The target was a DUF4160 domain-containing protein from Actinomycetes.

Target sequence: MGRRRVRRLTVASDRYLWSVSPNDTAPAVHLRKEGSRGELVVTFELGPGRFGPDGLLPSGMLMRTDGQVLNLNEPGVVRALLDQALAGGWAADDPTRTTLDGWDFFDAASIRP

Starting minibinder sequence: SREEMLEYLLPNEDRIEAAADEALRRARAADADADEDDDDDDGRRSRRYYYYYQEYNMLRYIIRELRRFRRARA

In silico complex, binder last:
């Protein structure tokens, strides 16, 4: 397993650590609130109409058939995914690994400023 | 595969062209705004135009590949 760069995202007074895990079938964003034990994994399972890095797309980029794109390396995208998970009830201090389907958040993340 | 992706995208070429235009528009707006972005990593406050230009360039490449793909199927 290769080393992944861990990056920081500051939301008000909270700090989150995040990284993108490459995967040929399901790229994912891993997030953890600094000082908390919970882990959030937002997965993007690839398939018909849901494309990821494979020949045409660079690493970390996702695309749907209508031409909409997400770049998982973009902090604003990751912030939007985090906001959706928190709004959906993710509890960062729950010492479990929560896995969410990132395609459910694709539209919201695409509208980042 | 590449060919499978192109087959799925081909009926939506017009939408993909519009997406490329929007990405370029956003890149130019971000560049002109020279904004402060408090949610990003340290020292990367003005990188939004970079991500929009990456998206634009990728979509242009895909449009060129779709046009080649359509011609090959004619």
């Amino acid at each position: 397993m290769g080393r992944r760069r861990v990056r920081r995202l500051t939301v008000a007074s909270d700090r989150y650590l995040w990284s993108v895990s490459p995967n040929d079938t399901a790229p994912a964003v891993h997030l953890r609130k600094e000082g908390s034990r919970g882990e959030l994994v937002v997965t993007f399972e690839l398939g018909p109409g849901r494309f990821g890095p494979d020949g045409l797309l660079p690493s970390g980029m996702l695309m749907r058939t209508d031409g909409q794109v997400l770049n998982l390396n973009e902090p604003g995208v990751v912030r939007a995914l985090l906001d959706q998970a928190l709004a959906g009830g993710w509890a960062a201090d729950d010492p479990t690994r929560t896995t969410l389907d990132g395609w459910d958040f694709f539209d919201a993340a695409s509208i980042r400023p | 595969s590449r060919e499978e992706m192109l087959e799925y995208l081909l009926p939506n070429e017009d939408r993909i062209e519009a997406a490329a235009d929007e990405a370029l528009r956003r890149a130019r707006a971000a560049d002109a705004d020279a904004d402060e972005d408090d949610d990003d990593d340290d020292g990367r406050r003005s990188r939004r135009y970079y991500y929009y230009y990456q998206e634009y360039n990728m979509l242009r490449y895909i449009i060129r590949e779709l046009r080649r793909f359509r011609r090959a199927r004619a």

All structures and effects on binding described here came from computation, and none was measured experimentally.

The first mutant carried serine in place of the binder's Asp39, a loop residue that only grazed target Thr10. Predicted binding was unchanged. Ser39 made no lasting contact, and binder Arg48 lost its hydrogen bond to the backbone of target Pro113 at no apparent cost.

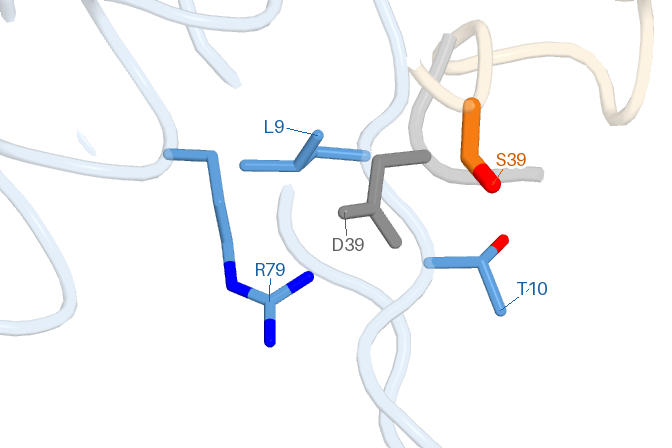
Serine in place of Asp39 near target Leu9, Thr10 and Arg79, with the old side chain gray, the new one orange and target residues blue. Throughout, dashed lines are the polar contacts of just the one model drawn; the text goes by what most predictions agree on, which may be fewer bonds.

Lysine was put in place of Arg26, which sat in the binder's second helix near the like-charged target Arg112. Predicted affinity stayed about the same. Lys26 kept the positive charge but had no steady partner.

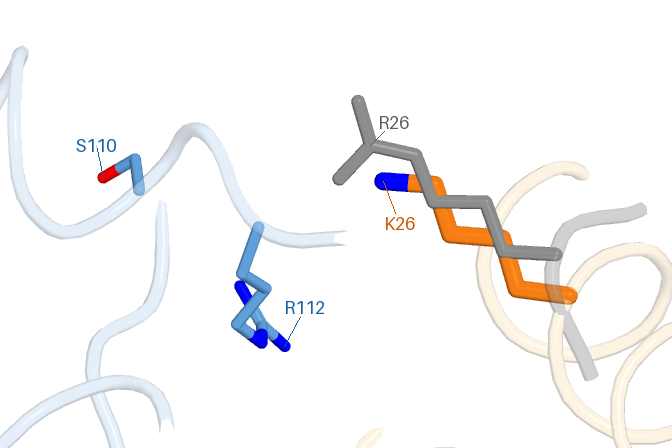
Lysine in place of Arg26, with target Ser110 and Arg112.

Glutamine in place of the same Arg26 removed the charge altogether. Predicted binding was again unchanged. Gln26 did not engage the target, and the binder's Arg48 hydrogen bond was again absent. Any repulsion at position 26 therefore seemed minor.

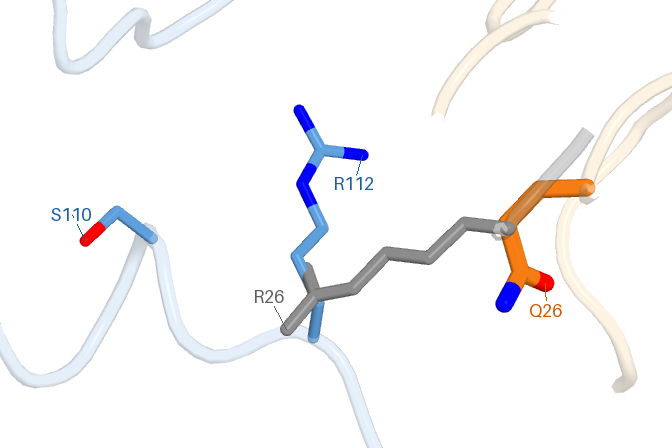
Glutamine in place of Arg26, with target Ser110 and Arg112.

The next mutant had glutamate in place of Arg48, a third-helix residue that lay against target Pro113 and hydrogen-bonded to its backbone. Predicted binding was greatly reduced, and the binder could not be placed reliably. Since that bond had already proved dispensable, the likelier cause was charge reversal beside Pro113, which ends the modelled chain and may present a carboxylate.

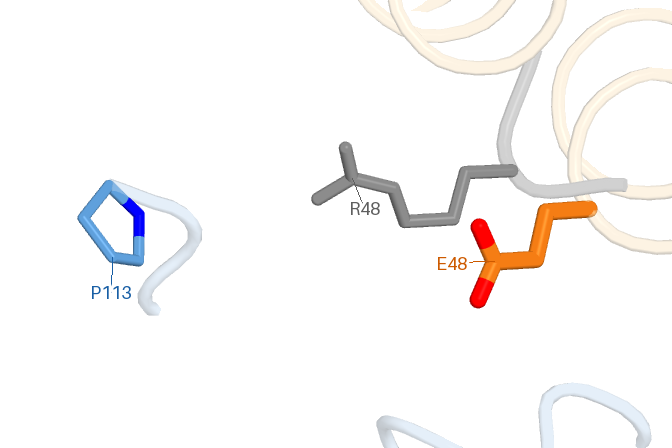
Glutamate in place of Arg48, with target Pro113.

Alanine was introduced in place of Met58, which reached from the third helix to target Leu57, Pro58, Met61 and Val69. Predicted binding was improved, and this mutant became the current lead. Ala58 still touched Pro58 and Met61, while binder Ile62 and Glu65 gained contacts with target Leu57 and Leu56, respectively. The smaller side chain probably let the helix settle closer to this hydrophobic patch.

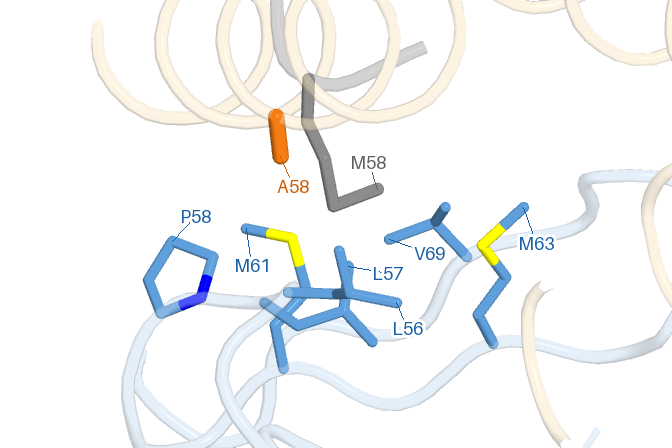
Alanine in place of Met58, with target Leu56, Leu57, Pro58, Met61, Met63 and Val69.

On this background, asparagine was tested in place of Arg15, a second-helix residue salt-bridged to target Asp66. There was no appreciable change in predicted affinity. Asn15 scarcely reached Asp66, suggesting that the ion pair had contributed little.

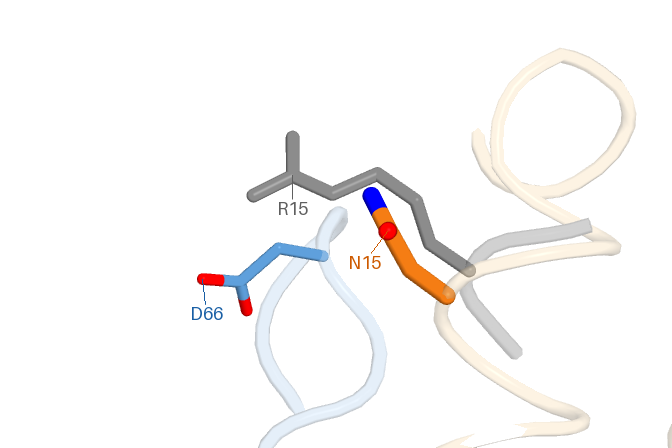
Asparagine in place of Arg15, with target Asp66.

Two edits were then combined: lysine in place of Ser1, whose backbone hydrogen-bonded to target Asp54, and tyrosine in place of Leu9, which rested on target Phe51, Met63 and Thr65 from the first helix. Predicted affinity was lower. Lys1 only brushed Asp54, while Tyr9 kept the leucine's partners and added a hydrogen bond to the backbone of target Arg64. Binder Tyr8 shifted from target Pro48 toward Gly49 and Thr65, and binder Asn12 and Ile62 lost packing. The larger ring may have displaced its neighbors, but the edits were not separated.

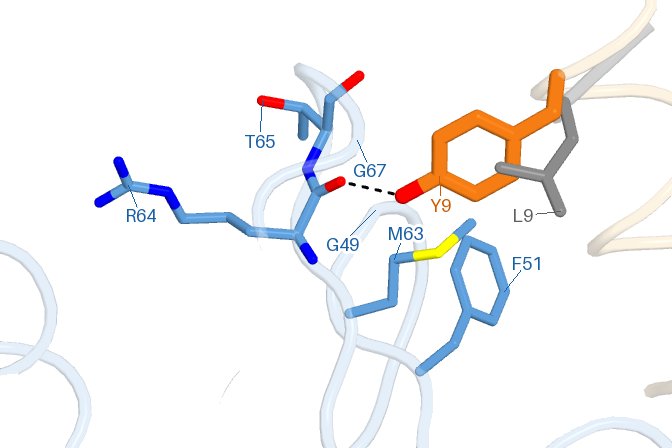
Tyrosine in place of Leu9, with target Gly49, Phe51, Met63, Arg64, Thr65 and Gly67.

Aspartate was tried in place of Arg48, which in the current lead still hydrogen-bonded to the backbone of target Pro113. Predicted binding was sharply reduced, with no dependable binding arrangement. The similar behavior of both acids suggested that negative charge was unwelcome near the target's chain end and Glu74.

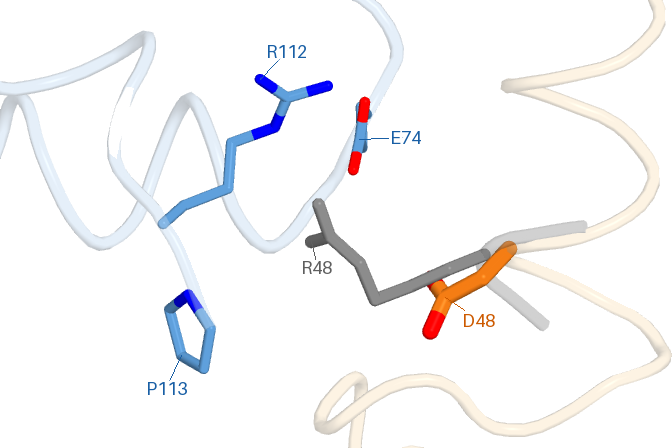
Aspartate in place of Arg48, overlaid on the earlier design's pose, with target Glu74, Arg112 and Pro113.

Another mutant placed glutamate in the first helix in place of Tyr8, which lay against target Pro48 and Phe51. Predicted affinity was higher, and the edit was carried into the current lead. Glu8 kept both contacts and added a hydrogen bond to the backbone of target Gly49. Binder Ala19 also met target Gly67, although binder Ser1, Met5 and Ile16 each lost an interaction. Glutamate probably suited this loop because its methylene groups could pack while its carboxylate accepted a hydrogen bond.

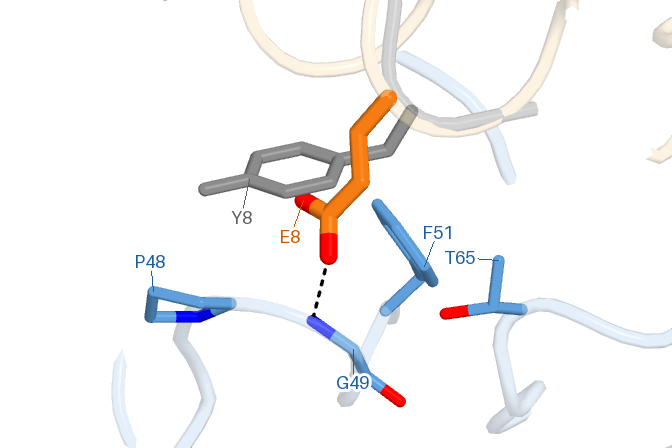
Glutamate in place of Tyr8, with target Pro48, Gly49, Phe51 and Thr65.

The third helix next received methionine in place of Tyr52, which had no stable contact in the current lead, and arginine in place of Gln54, which hydrogen-bonded to target Asn71. Predicted affinity was much lower. Met52 found no partner, and Arg54 turned to target Pro58, Met61 and the Ser59 backbone. Binder Tyr51 lost its hold on target Asn73, Glu74 and Pro75, and binder Glu55 came near the like-charged Glu74. The long arginine may have pulled the helix out of position, although neither edit was tested alone.

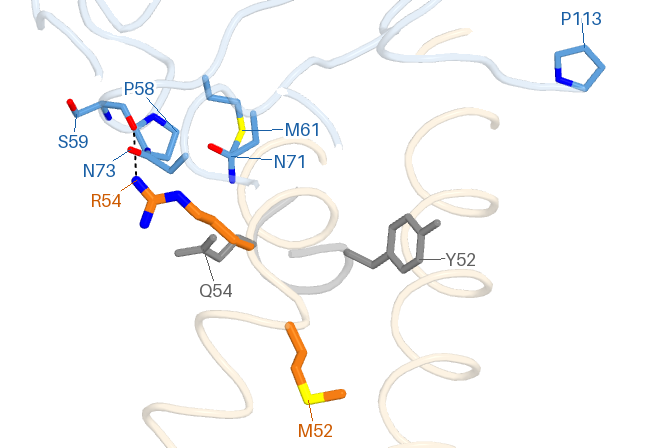
Arginine in place of Gln54 and methionine in place of Tyr52, with target Pro58, Ser59, Met61, Asn71, Asn73 and Pro113.

Arginine was introduced in place of Ala23, a second-helix residue without a steady partner. This left predicted binding unchanged. Arg23 just reached target Val69. Binder Arg48 gained bonds to target Glu74 and Pro113 but approached the positive Arg112, and binder Tyr51 lost a hydrogen bond, so the effects may have cancelled.

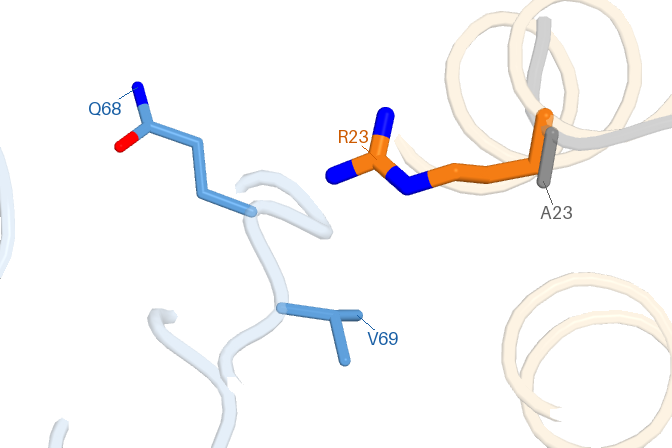
Arginine in place of Ala23, with target Gln68 and Val69.

A further mutant combined arginine in place of Ser46, a loop residue with no regular contact, and valine in place of Ile62, which packed from the third helix against target Leu57 and Met63. Predicted binding was improved, and both edits joined the current lead. Arg46 remained unengaged, while Val62 touched target Leu56 and Met63. Binder Asp37 reached target Pro75, whereas binder Tyr51 and Ala58 lost contact with target Asn73 and Met61, respectively. The shorter valine may have fitted the patch better, but an indirect contribution from Arg46 could not be excluded.

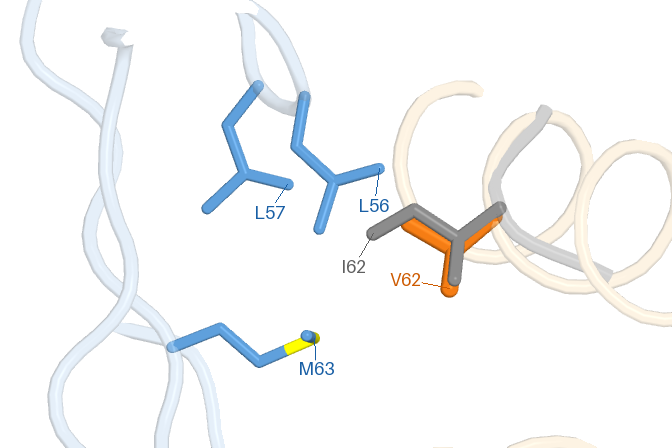
Valine in place of Ile62, with target Leu56, Leu57 and Met63.

Serine in place of Ala19, which sat against target Gly67, was paired with arginine in place of Tyr61, which skimmed target Leu56. The pair reduced predicted binding. Ser19 hydrogen-bonded to the Gly67 backbone, Arg61 lay against Leu56, and binder Leu59 lost contact with Gly67 amid other small shifts. A charge beside the hydrophobic Leu56 may have been unfavorable, though the contacts did not clearly explain the result.

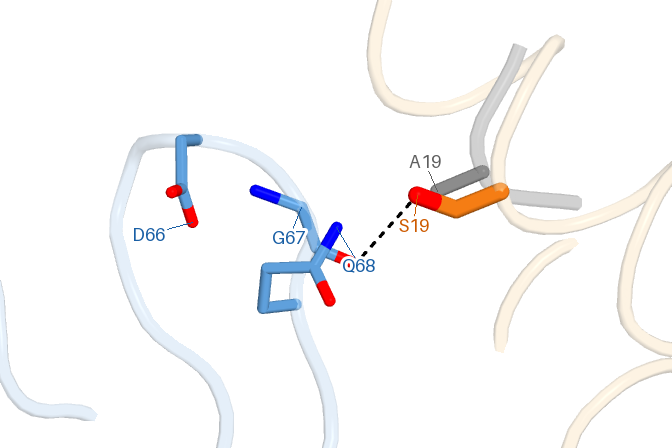
Serine in place of Ala19, with target Asp66, Gly67 and Gln68.

Tyrosine was tested in place of Asp40, a loop residue salt-bridged to target Arg7. Predicted affinity was essentially the same. Tyr40 made only glancing contact with target Arg8 and Leu9, so the ion pair appeared expendable, perhaps because the loop was flexible.

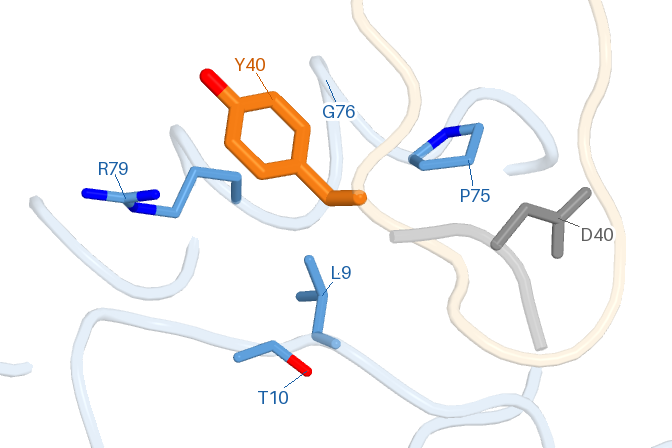
Tyrosine in place of Asp40, with the old binder overlaid on the new pose, beside target Leu9, Thr10, Pro75, Gly76 and Arg79.

Alanine was put in place of Tyr52, which in the current lead leaned on target Arg112. No clear change in predicted binding followed. Ala52 lost that contact and binder Asp37 left target Pro75, while binder Met5 and Ala58 gained packing. The ring's dispensability pointed to Arg54 as the likelier problem in the earlier mutant with Met52.

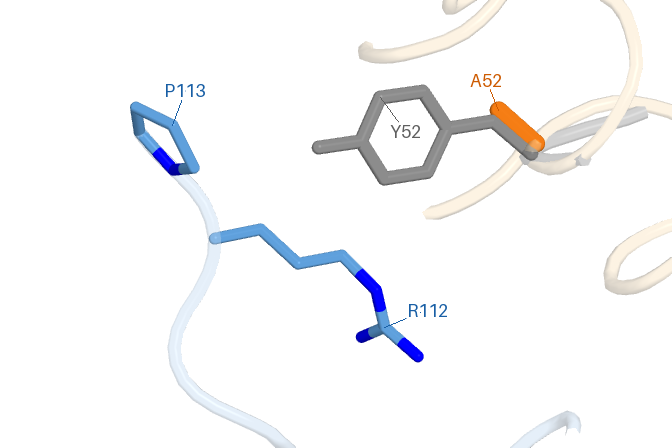
Alanine in place of Tyr52, with target Arg112 and Pro113.

Serine in place of Ala19, beside target Gly67, was next combined with arginine in place of the unengaged Ala23. Predicted binding was unchanged, even though Ser19 hydrogen-bonded to the Gly67 backbone and Arg23 to target Gln68. These bonds may merely have replaced bonds to water. Tolerance of Ser19 here cast suspicion on Arg61 in the earlier pairing.

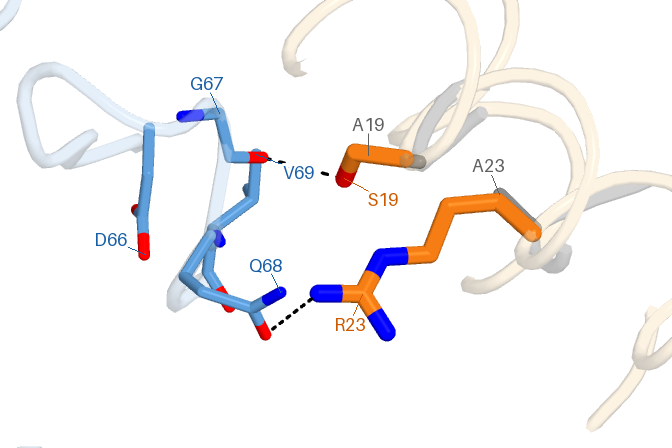
Serine in place of Ala19 and arginine in place of Ala23, with target Asp66, Gly67, Gln68 and Val69.

Alanine in place of Arg15 removed the side chain that packed against target Asp66 and paired with its charge. Predicted affinity held steady. Ala15 still touched Asp66 and, like asparagine before it, indicated that the salt bridge was unnecessary.

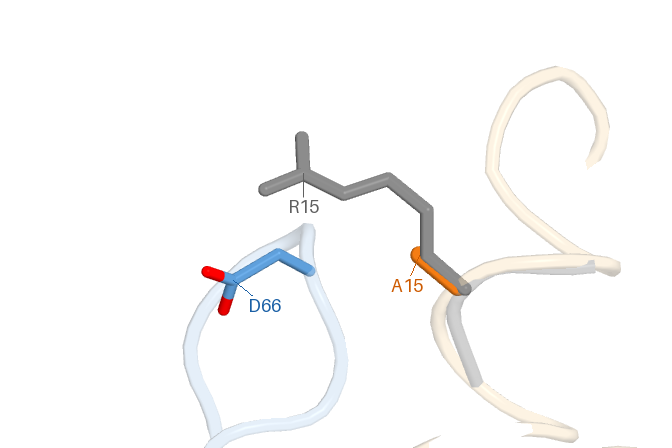
Alanine in place of Arg15, with target Asp66.

Glutamate was introduced in place of Asp14, a second-helix residue with no persistent target contact. Predicted binding remained unchanged. Glu14 also made none, as expected for a conservative edit away from the interface.

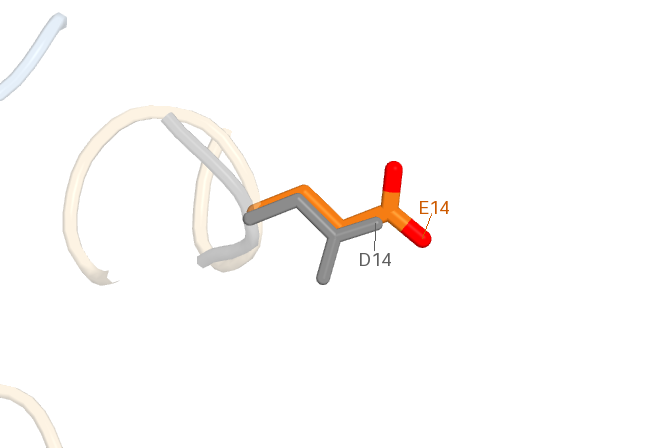
Glutamate in place of Asp14, with no target residue near enough to be drawn.

The best design overall carried glutamate in place of Tyr8, arginine in place of Ser46, alanine in place of Met58 and valine in place of Ile62. Its predicted affinity was much higher than that of the starting binder, and its interface was modelled with confidence.

Final sequence: SREEMLEELLPNEDRIEAAADEALRRARAADADADEDDDDDDGRRRRRYYYYYQEYNALRYVIRELRRFRRARA

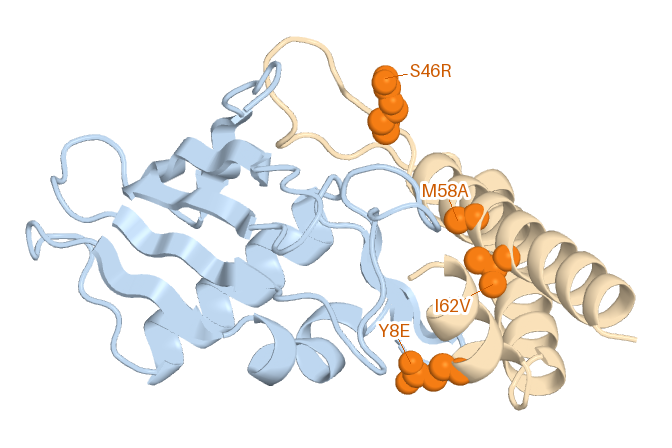
The whole final complex, with the target pale blue, the binder pale orange and the side chains that differ from the start as orange spheres.

Taken together, the predictions favored compact nonpolar side chains against the target's hydrophobic patch of Phe51, Leu56, Pro58, Met63 and Val69. In the binder, these were alanine at 58 and possibly valine at 62, alongside the retained Met5, Leu9 and Leu59. Position 8 favored glutamate, which could both pack and bond to the backbone of target Gly49. The best model also kept binder Tyr51 on target Glu74 and Pro75, binder Gln54 bonded to target Asn71, and binder Glu55 paired with target Arg112, although none was edited alone.

The predictions argued most clearly against an acid at binder position 48, even though Arg48 had no steady contact in the final model. Tyrosine at 9 and arginine at 54 or 61 were also suspect, but only on the evidence of paired edits. Binder positions 14, 15, 23, 26, 39, 40 and 52 tolerated the single edits tried, and adding or removing peripheral hydrogen bonds and salt bridges there made little difference to predicted binding.